# Mutating a minibinder against an Immunity protein 35 domain

The target is an Immunity protein 35 domain-containing protein from Kribbella.

Target sequence: MRLTDARAAAATFLESIEPPGEPLRLATDDEHVADVGWAWVFAWSTAQWFDTGEGHPPLGGGPIVVVKSTRDTWMLGSATPYEEQLKVYAAERGLEHTDPGAEAATELAAWLTAQGPVTVTPADLATWRRRDVGDWWLFEMPGITDTMFLVGEAVVYEFHPSRMSVDEALAAAGGTG

Starting binder: MKKIKVEYASKWFPNFLIVVYVYLDNGTLIVIHIYKDGKTIKYIVFIYDENGEEIYEEEEITEEEFKELLRQ

Co-folded model of the target and the binder:
């Protein structure tokens, strides 16, 4: 599950718990979204606070979790540290070993295999530097290859950083889908 | 003797500064949410028993009351 899909699920959940007369809103800044490998975790507050810097936060609440594999969505409780709640949930379900970008690595490996002539597995990509750039994962081919990949949902966009910046590639990749 | 844990909450809530967990020897947990309301800092207290059940409804406290909770 990509960030855009998870944000929509979190927003839908937030709307479902909104008290009458107290609109709630997700934080839109990337620093208030955490990728914990197996889930996205979203900060939120009242619309009043976002608009004015004033207002009472919802009491007894916590950040919203969206599980990447199941889309399960809930709000963490206030009676236990949030990181501890995340660890317990993951341990009970065997999720604590999920690597960030694992779904994107699987898609890239399949795409590279389709280009031929060598079979590529997600394990072969383990040393490739990667980062989350929103709706895409950016992968860097190791060595002096001048090659990078944007991996979206069922889409791989290959580009060469000596000819095209990451920002230019993001614009071009957004047009392919 | 009490045990204090601090969680920096700003990454989880835009208007939260920190959350303080005070674990008392009798199993009582005091949770203090510290947040920004305009230019002022507010303190909200939750109290849970040893079974995790809320003993009191949440209550705003003063900065001096907060300091006293930590001082014991």
């Amino acid at each position: 599950m990509r960030l855009t899909d998870a944000r929509a699920a979190a927003a839908t959940f937030l709307e479902s718990i909104e008290p009458p007369g107290e609109p709630l809103r997700l934080a839109t800044d990337d620093e208030h979204v955490a990728d914990v490998g197996w889930a996205w975790v979203f900060a939120w507050s009242t619309a009043q606070w976002f608009d004015t810097g004033e207002g009472h936060p919802p009491l007894g609440g916590g950040p919203i979790v969206v599980v990447k594999s199941t889309r399960d969505t809930w709000m963490l409780g206030s009676a236990t540290p949030y990181e501890e709640q995340l660890k317990v949930y993951a341990a009970e379900r065997g999720l604590e070993h999920t690597d960030p970008g694992a779904e994107a690595a699987t898609e890239l490996a399949a795409w590279l295999t389709a280009q031929g002539p060598v079979t590529v597995t997600p394990a072969d990509l383990a040393t490739w530097r990667r980062r989350d750039v929103g709706d895409w994962w950016l992968f860097e081919m190791p060595g002096i290859t001048d090659t990078m990949f944007l991996v979206g949902e069922a889409v791989v966009y290959e580009f060469h950083p000596s000819r095209m910046s990451v920002d230019e590639a993001l614009a071009a990749a957004g047009g392919t889908g | 003797m009490k045990k204090i844990k601090v969680e920096y909450a700003s990454k989880w809530f835009p208007n939260f500064l920190i959350v303080v967990y005070v674990y008392l020897d009798n199993g009582t947990l005091i949770v203090i949410h510290i947040y920004k309301d305009g230019k002022t800092i507010k303190y909200i207290v939750f109290i849970y028993d040893e079974n995790g059940e809320e003993i009191y409804e949440e209550e705003e406290i003063t900065e001096e009351e907060f300091k006293e909770l930590l001082r014991q």

All structures and binding effects described here come from computational prediction, not from laboratory measurement.

1. The first mutant combines Trp12Tyr, Tyr35Met, Phe46Tyr and Tyr48Phe, and ranks far higher than the starting binder, becoming the reference. Loop residue Tyr12 keeps tryptophan's contacts with target Val41, Pro63 and Tyr82, adds Ala34 and Leu86, and hydrogen bonds to Glu83. Its ring and hydroxyl plausibly suit this greasy patch with a polar edge. On the binder's strands, Tyr46 gains a hydrogen bond to the target's Leu59 backbone, Phe48 gives up one to Ser78, and Met35 keeps His56 but loses Pro57. No single mutation can take the credit.

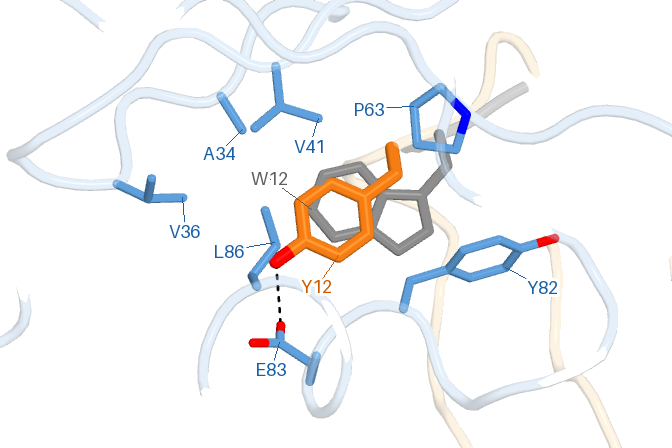
Trp12Tyr among target Val41, Pro63, Tyr82, Glu83 and Leu86, with the old side chain gray, the new one orange and target residues blue. In every panel, a dashed line is a polar contact in that particular model; the discussion ignores those that don't recur across predictions.

2. Glu7Asn with Pro14Lys is predicted to be severely damaging, and is discarded. No reliable complex emerges, so only the old contacts offer clues. Glu7, on the binder's first strand, hydrogen bonds to the backbone of target Tyr82 and Glu83, which the shorter asparagine may not reach. Pro14 rests against target Trp49 and Phe50, an aromatic surface probably less suited to a flexible, charged lysine.

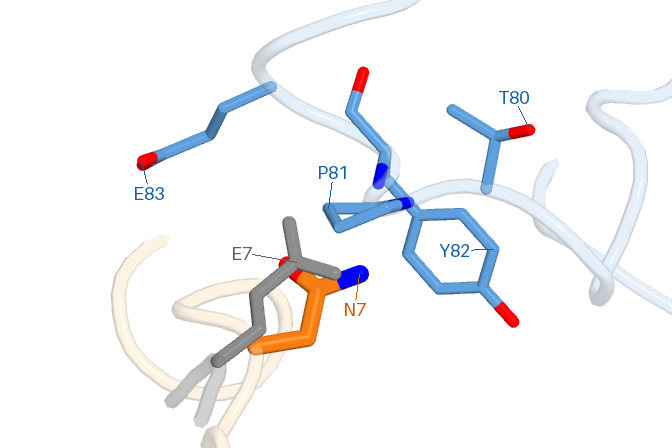
Glu7Asn beside target Pro81, Tyr82 and Glu83.

3. Phe13Trp and Tyr21Phe give a much poorer predicted binder, leaving the reference unchanged. The mutant cannot be placed with confidence. Phe13 sits against target Pro63 and Tyr82, where tryptophan may fit badly. Tyr21, on the second strand, lies over target Thr80 and Pro81, and the mutation removes its hydroxyl. Either change could be responsible.

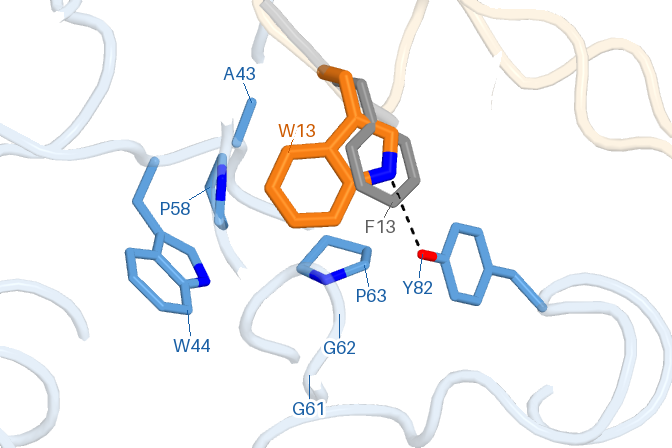
Phe13Trp near target Trp44, Pro63 and Tyr82.

4. The predicted effect of Ala9His plus Phe13His is strongly negative, and neither is kept. Both original loop residues touch target Tyr82. The mutant's binding mode is uncertain, but polar imidazoles may be poor substitutes for a small methyl group and a hydrophobic ring here.

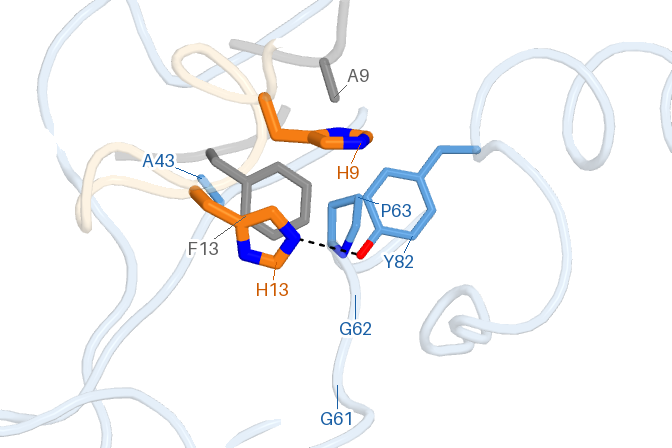
Phe13His and Ala9His near target Pro63 and Tyr82.

5. Glu7Gln with Glu58Asn ranks far lower and is dropped. Gln7 still touches target Pro81 but loses the backbone hydrogen bonds to Tyr82 and Glu83, while Asn58 keeps its predecessor's contact with Leu59. Glutamine matches glutamate in length, so reach alone cannot explain this. A carboxylate is a strong acceptor for backbone NH groups, which could account for the trouble with both amides at position 7.

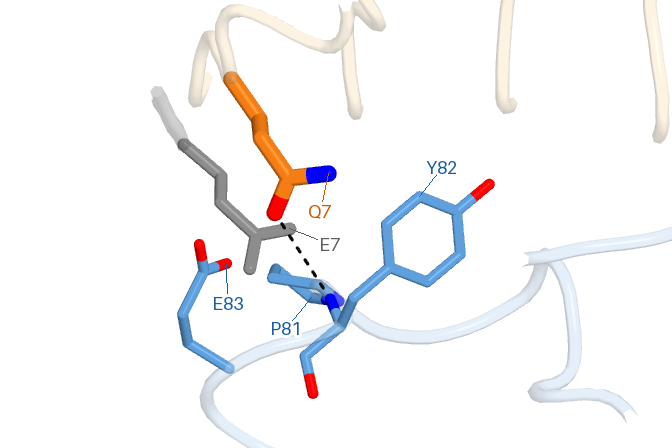
Glu7Gln alongside target Pro81, Tyr82 and Glu83.

6. Leu29Ile and Asp37Glu, both on the third strand, are predicted to be advantageous, and this mutant becomes the reference. Ile29 only grazes target Ala79, which binder Tyr21 now also touches. Glu37 brushes target Gly55 and His56, where aspartate brushed Gly53. These faint contacts do not explain the gain, although the branched isoleucine generally suits strands.

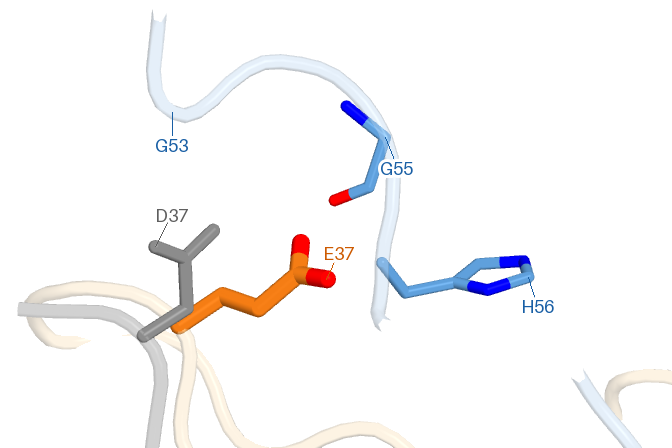
Asp37Glu near target Gly53, Gly55 and His56.

7. Lys11Leu together with Val19Ala is expected to hurt badly, so the reference stands. The prediction yields no dependable arrangement. Leucine cannot replace the salt bridge from binder Lys11 to target Glu83. Val19 has only a glancing contact with target Tyr82, but shrinking it might weaken the binder's own sheet.

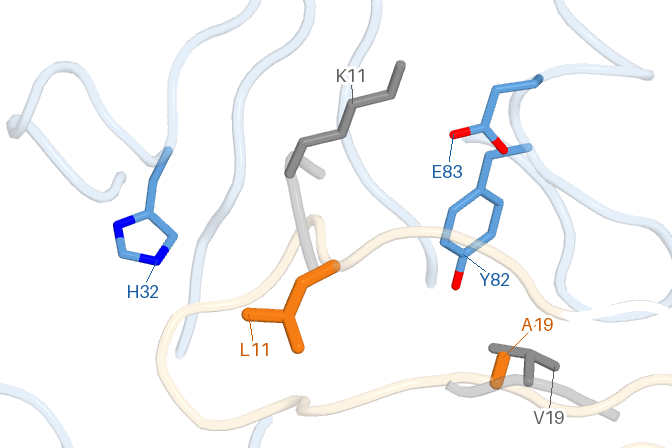
Lys11Leu and Val19Ala with target His32, Tyr82 and Glu83.

8. A much poorer predicted binder results from Glu37Ser and Phe48Val, and both are rejected. Where this mutant would sit is unclear. Glu37 is peripheral, whereas Phe48, on the fourth strand, covers target Ser78 and Ala79. Valine may be too short to cover them.

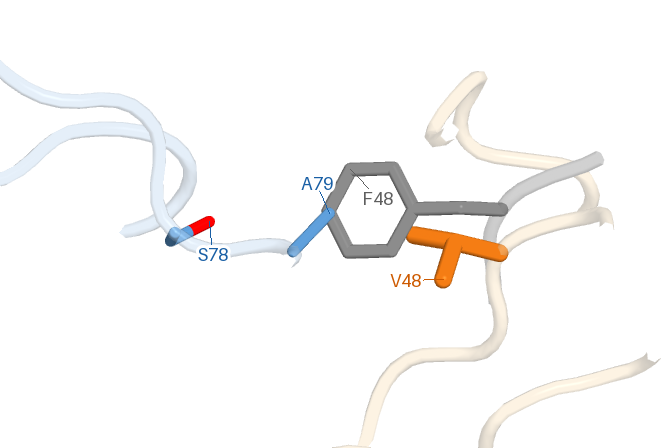
Phe48Val opposite target Ser78 and Ala79.

9. Phe13His returns, now with Phe48Asn, and the mutant ranks far below the reference, which stays. His13 hydrogen bonds to target Tyr82 and touches Gly62, but loses Pro63. Asn48 scarcely meets target Ser78 and Ala79, consistent with a need for a large ring there. Binder Tyr12 also loses target Ala34 and Leu86. The new hydrogen bond apparently does not make up for the lost packing.

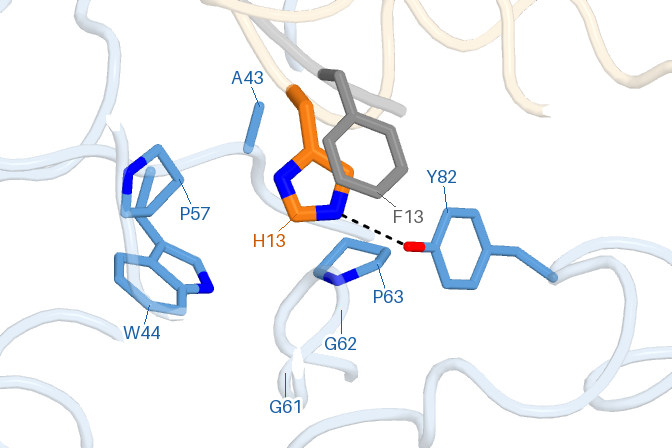
Phe13His near target Gly62, Pro63 and Tyr82.

10. Combining Lys11His, Tyr12Leu, Phe13Leu and Met35Ser is predicted to be highly damaging, and none is retained. No trustworthy complex is available to inspect. Met35 has no persistent target contact in the reference, so suspicion falls on the loop, which gives up both aromatic rings and the lysine paired with target Glu83.

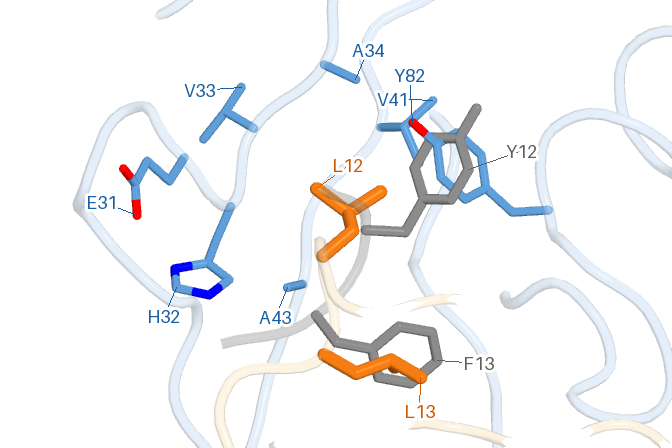
Tyr12Leu and Phe13Leu near target His32, Ala34, Val41 and Tyr82.

11. For Met35Phe with Glu58Pro, the predicted effect is strongly negative, and the reference holds. Phe35 gains contact with target His56, but loop residue Pro58 no longer meets Leu59, and binder Tyr12 loses target Ala34 and Leu86. Proline may distort the binder's backbone, though the pair does not isolate its effect.

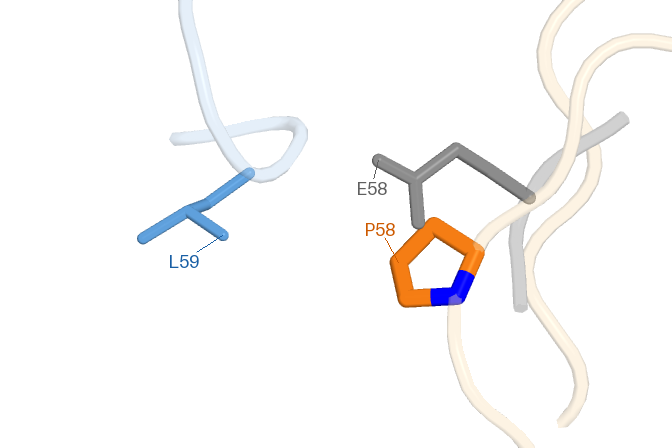
Glu58Pro near target Leu59.

12. Val31Thr and His33Phe produce a better predicted binder, which takes over as the reference. Both third-strand positions previously made only marginal contacts. Threonine keeps valine's branched shape and adds a hydroxyl, and Thr31 hydrogen bonds to the backbone of target Ser78. Phe33 settles against target Leu59, as does binder Phe13, which leaves Pro63 and gains a backbone hydrogen bond to His32. A hydrophobic cluster around Leu59, with a polar anchor nearby, plausibly explains the gain.

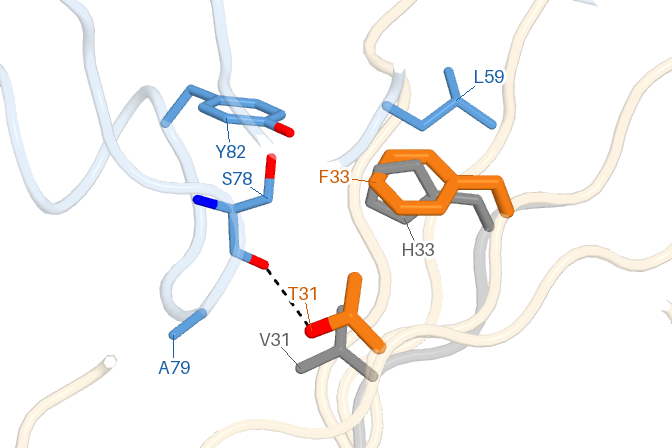
His33Phe and Val31Thr with target Leu59, Ser78, Ala79 and Tyr82.

13. Lys11Arg, Thr31Gly, Phe33Lys and Glu58Ser together rank far lower and are not carried forward. Arg11 keeps the positive charge but leaves target Glu83 for the backbone of Glu31 and Val33. Gly31 loses the bond to target Ser78, and Ser58 the bond that Glu58 now makes to His56. Lys33 replaces packing against target Leu59 with hydrogen bonds to Ser78 and nearby backbone. Such bonds may repay little, since these polar groups could otherwise bond to water.

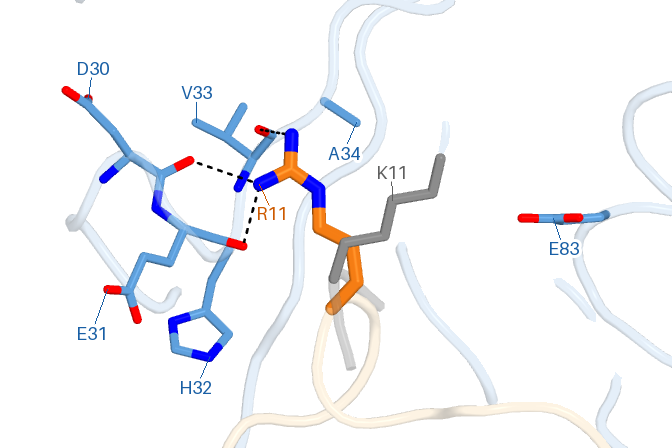
Lys11Arg near target Glu31, Val33, Ala34 and Glu83.

14. The set Ala9Ser, Asn15Gln, Phe33Tyr and Ile44Leu is expected to hurt considerably, and is set aside. Gln15 adds a hydrogen bond to target Ser45, Tyr33 bonds to Ser78 and the Gly60 backbone, and Leu44 retains His56 and Leu59. However, Ser9 loses target Tyr82, binder Phe13 leaves target Leu59, and binder Pro14 leaves target Pro57. Again, extra hydrogen bonds seem not to offset weaker nonpolar contact, though no one mutation can be blamed.

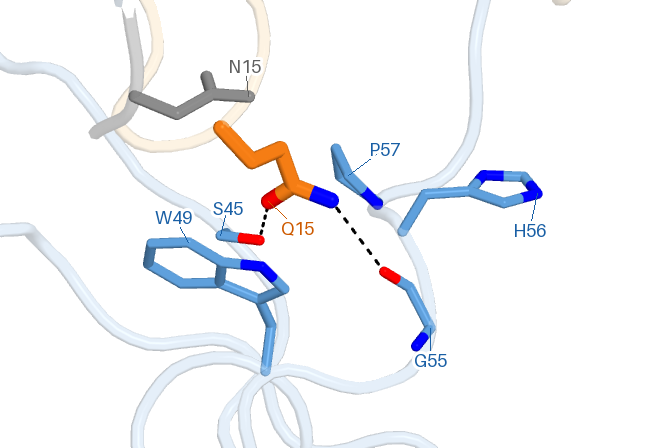
Asn15Gln near target Ser45, Trp49 and Pro57.

15. Met35Val with Ile44Gly is predicted to be very damaging, and the reference remains. Val35 still touches target His56, as Met35 does in this reference. Gly44 loses His56 and hardly reaches Leu59, and binder Phe13 also leaves Leu59. Removing the isoleucine side chain probably hollows out the cluster and may destabilize the fourth strand.

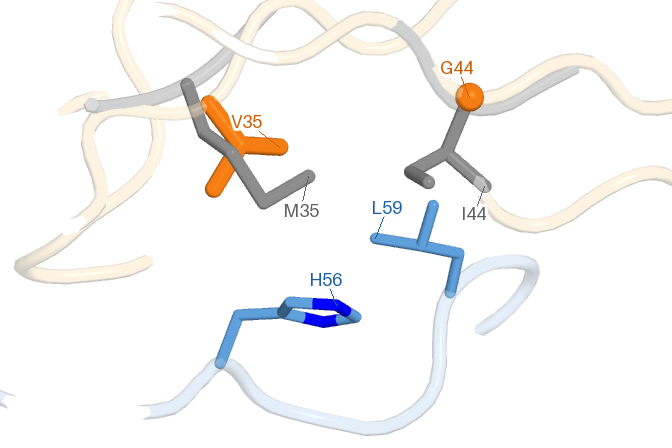
Met35Val and Ile44Gly near target His56 and Leu59, with the old binder superimposed on the new pose.

The best design overall is mutant 12, which ranks far above the start and has a confidently predicted interface. It carries Trp12Tyr, Leu29Ile, Val31Thr, His33Phe, Tyr35Met, Asp37Glu, Phe46Tyr and Tyr48Phe.

Final binder: MKKIKVEYASKYFPNFLIVVYVYLDNGTIITIFIMKEGKTIKYIVYIFDENGEEIYEEEEITEEEFKELLRQ

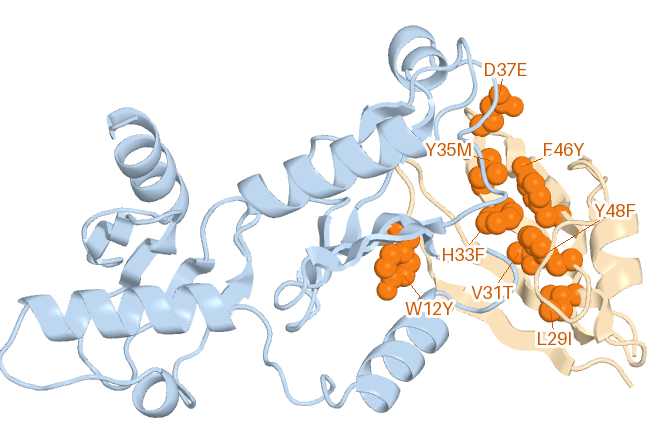
The final complex, with the target pale blue, the binder pale orange and side chains that differ from the start as orange spheres.

Since every mutant changes several residues, preferences at single positions remain inferences. Around target Tyr82 and Glu83, the predictions favor binder Glu7 for backbone hydrogen bonds, a small nonpolar Ala9, Lys11 for the salt bridge, and Tyr12 for both packing and hydrogen bonding. Binder Pro14 suits target Trp49 and Phe50. Target Leu59 appears to want a hydrophobic surround of Phe13, Phe33, Ile44 and Tyr46, while target Ser78 to Pro81 is served by the rings of Tyr21 and Phe48 and the hydroxyl of Thr31.

The predictions argue against neutralizing Glu7, replacing Lys11 or Phe13, shrinking positions 44 or 48, and trading nonpolar packing for extra hydrogen bonds.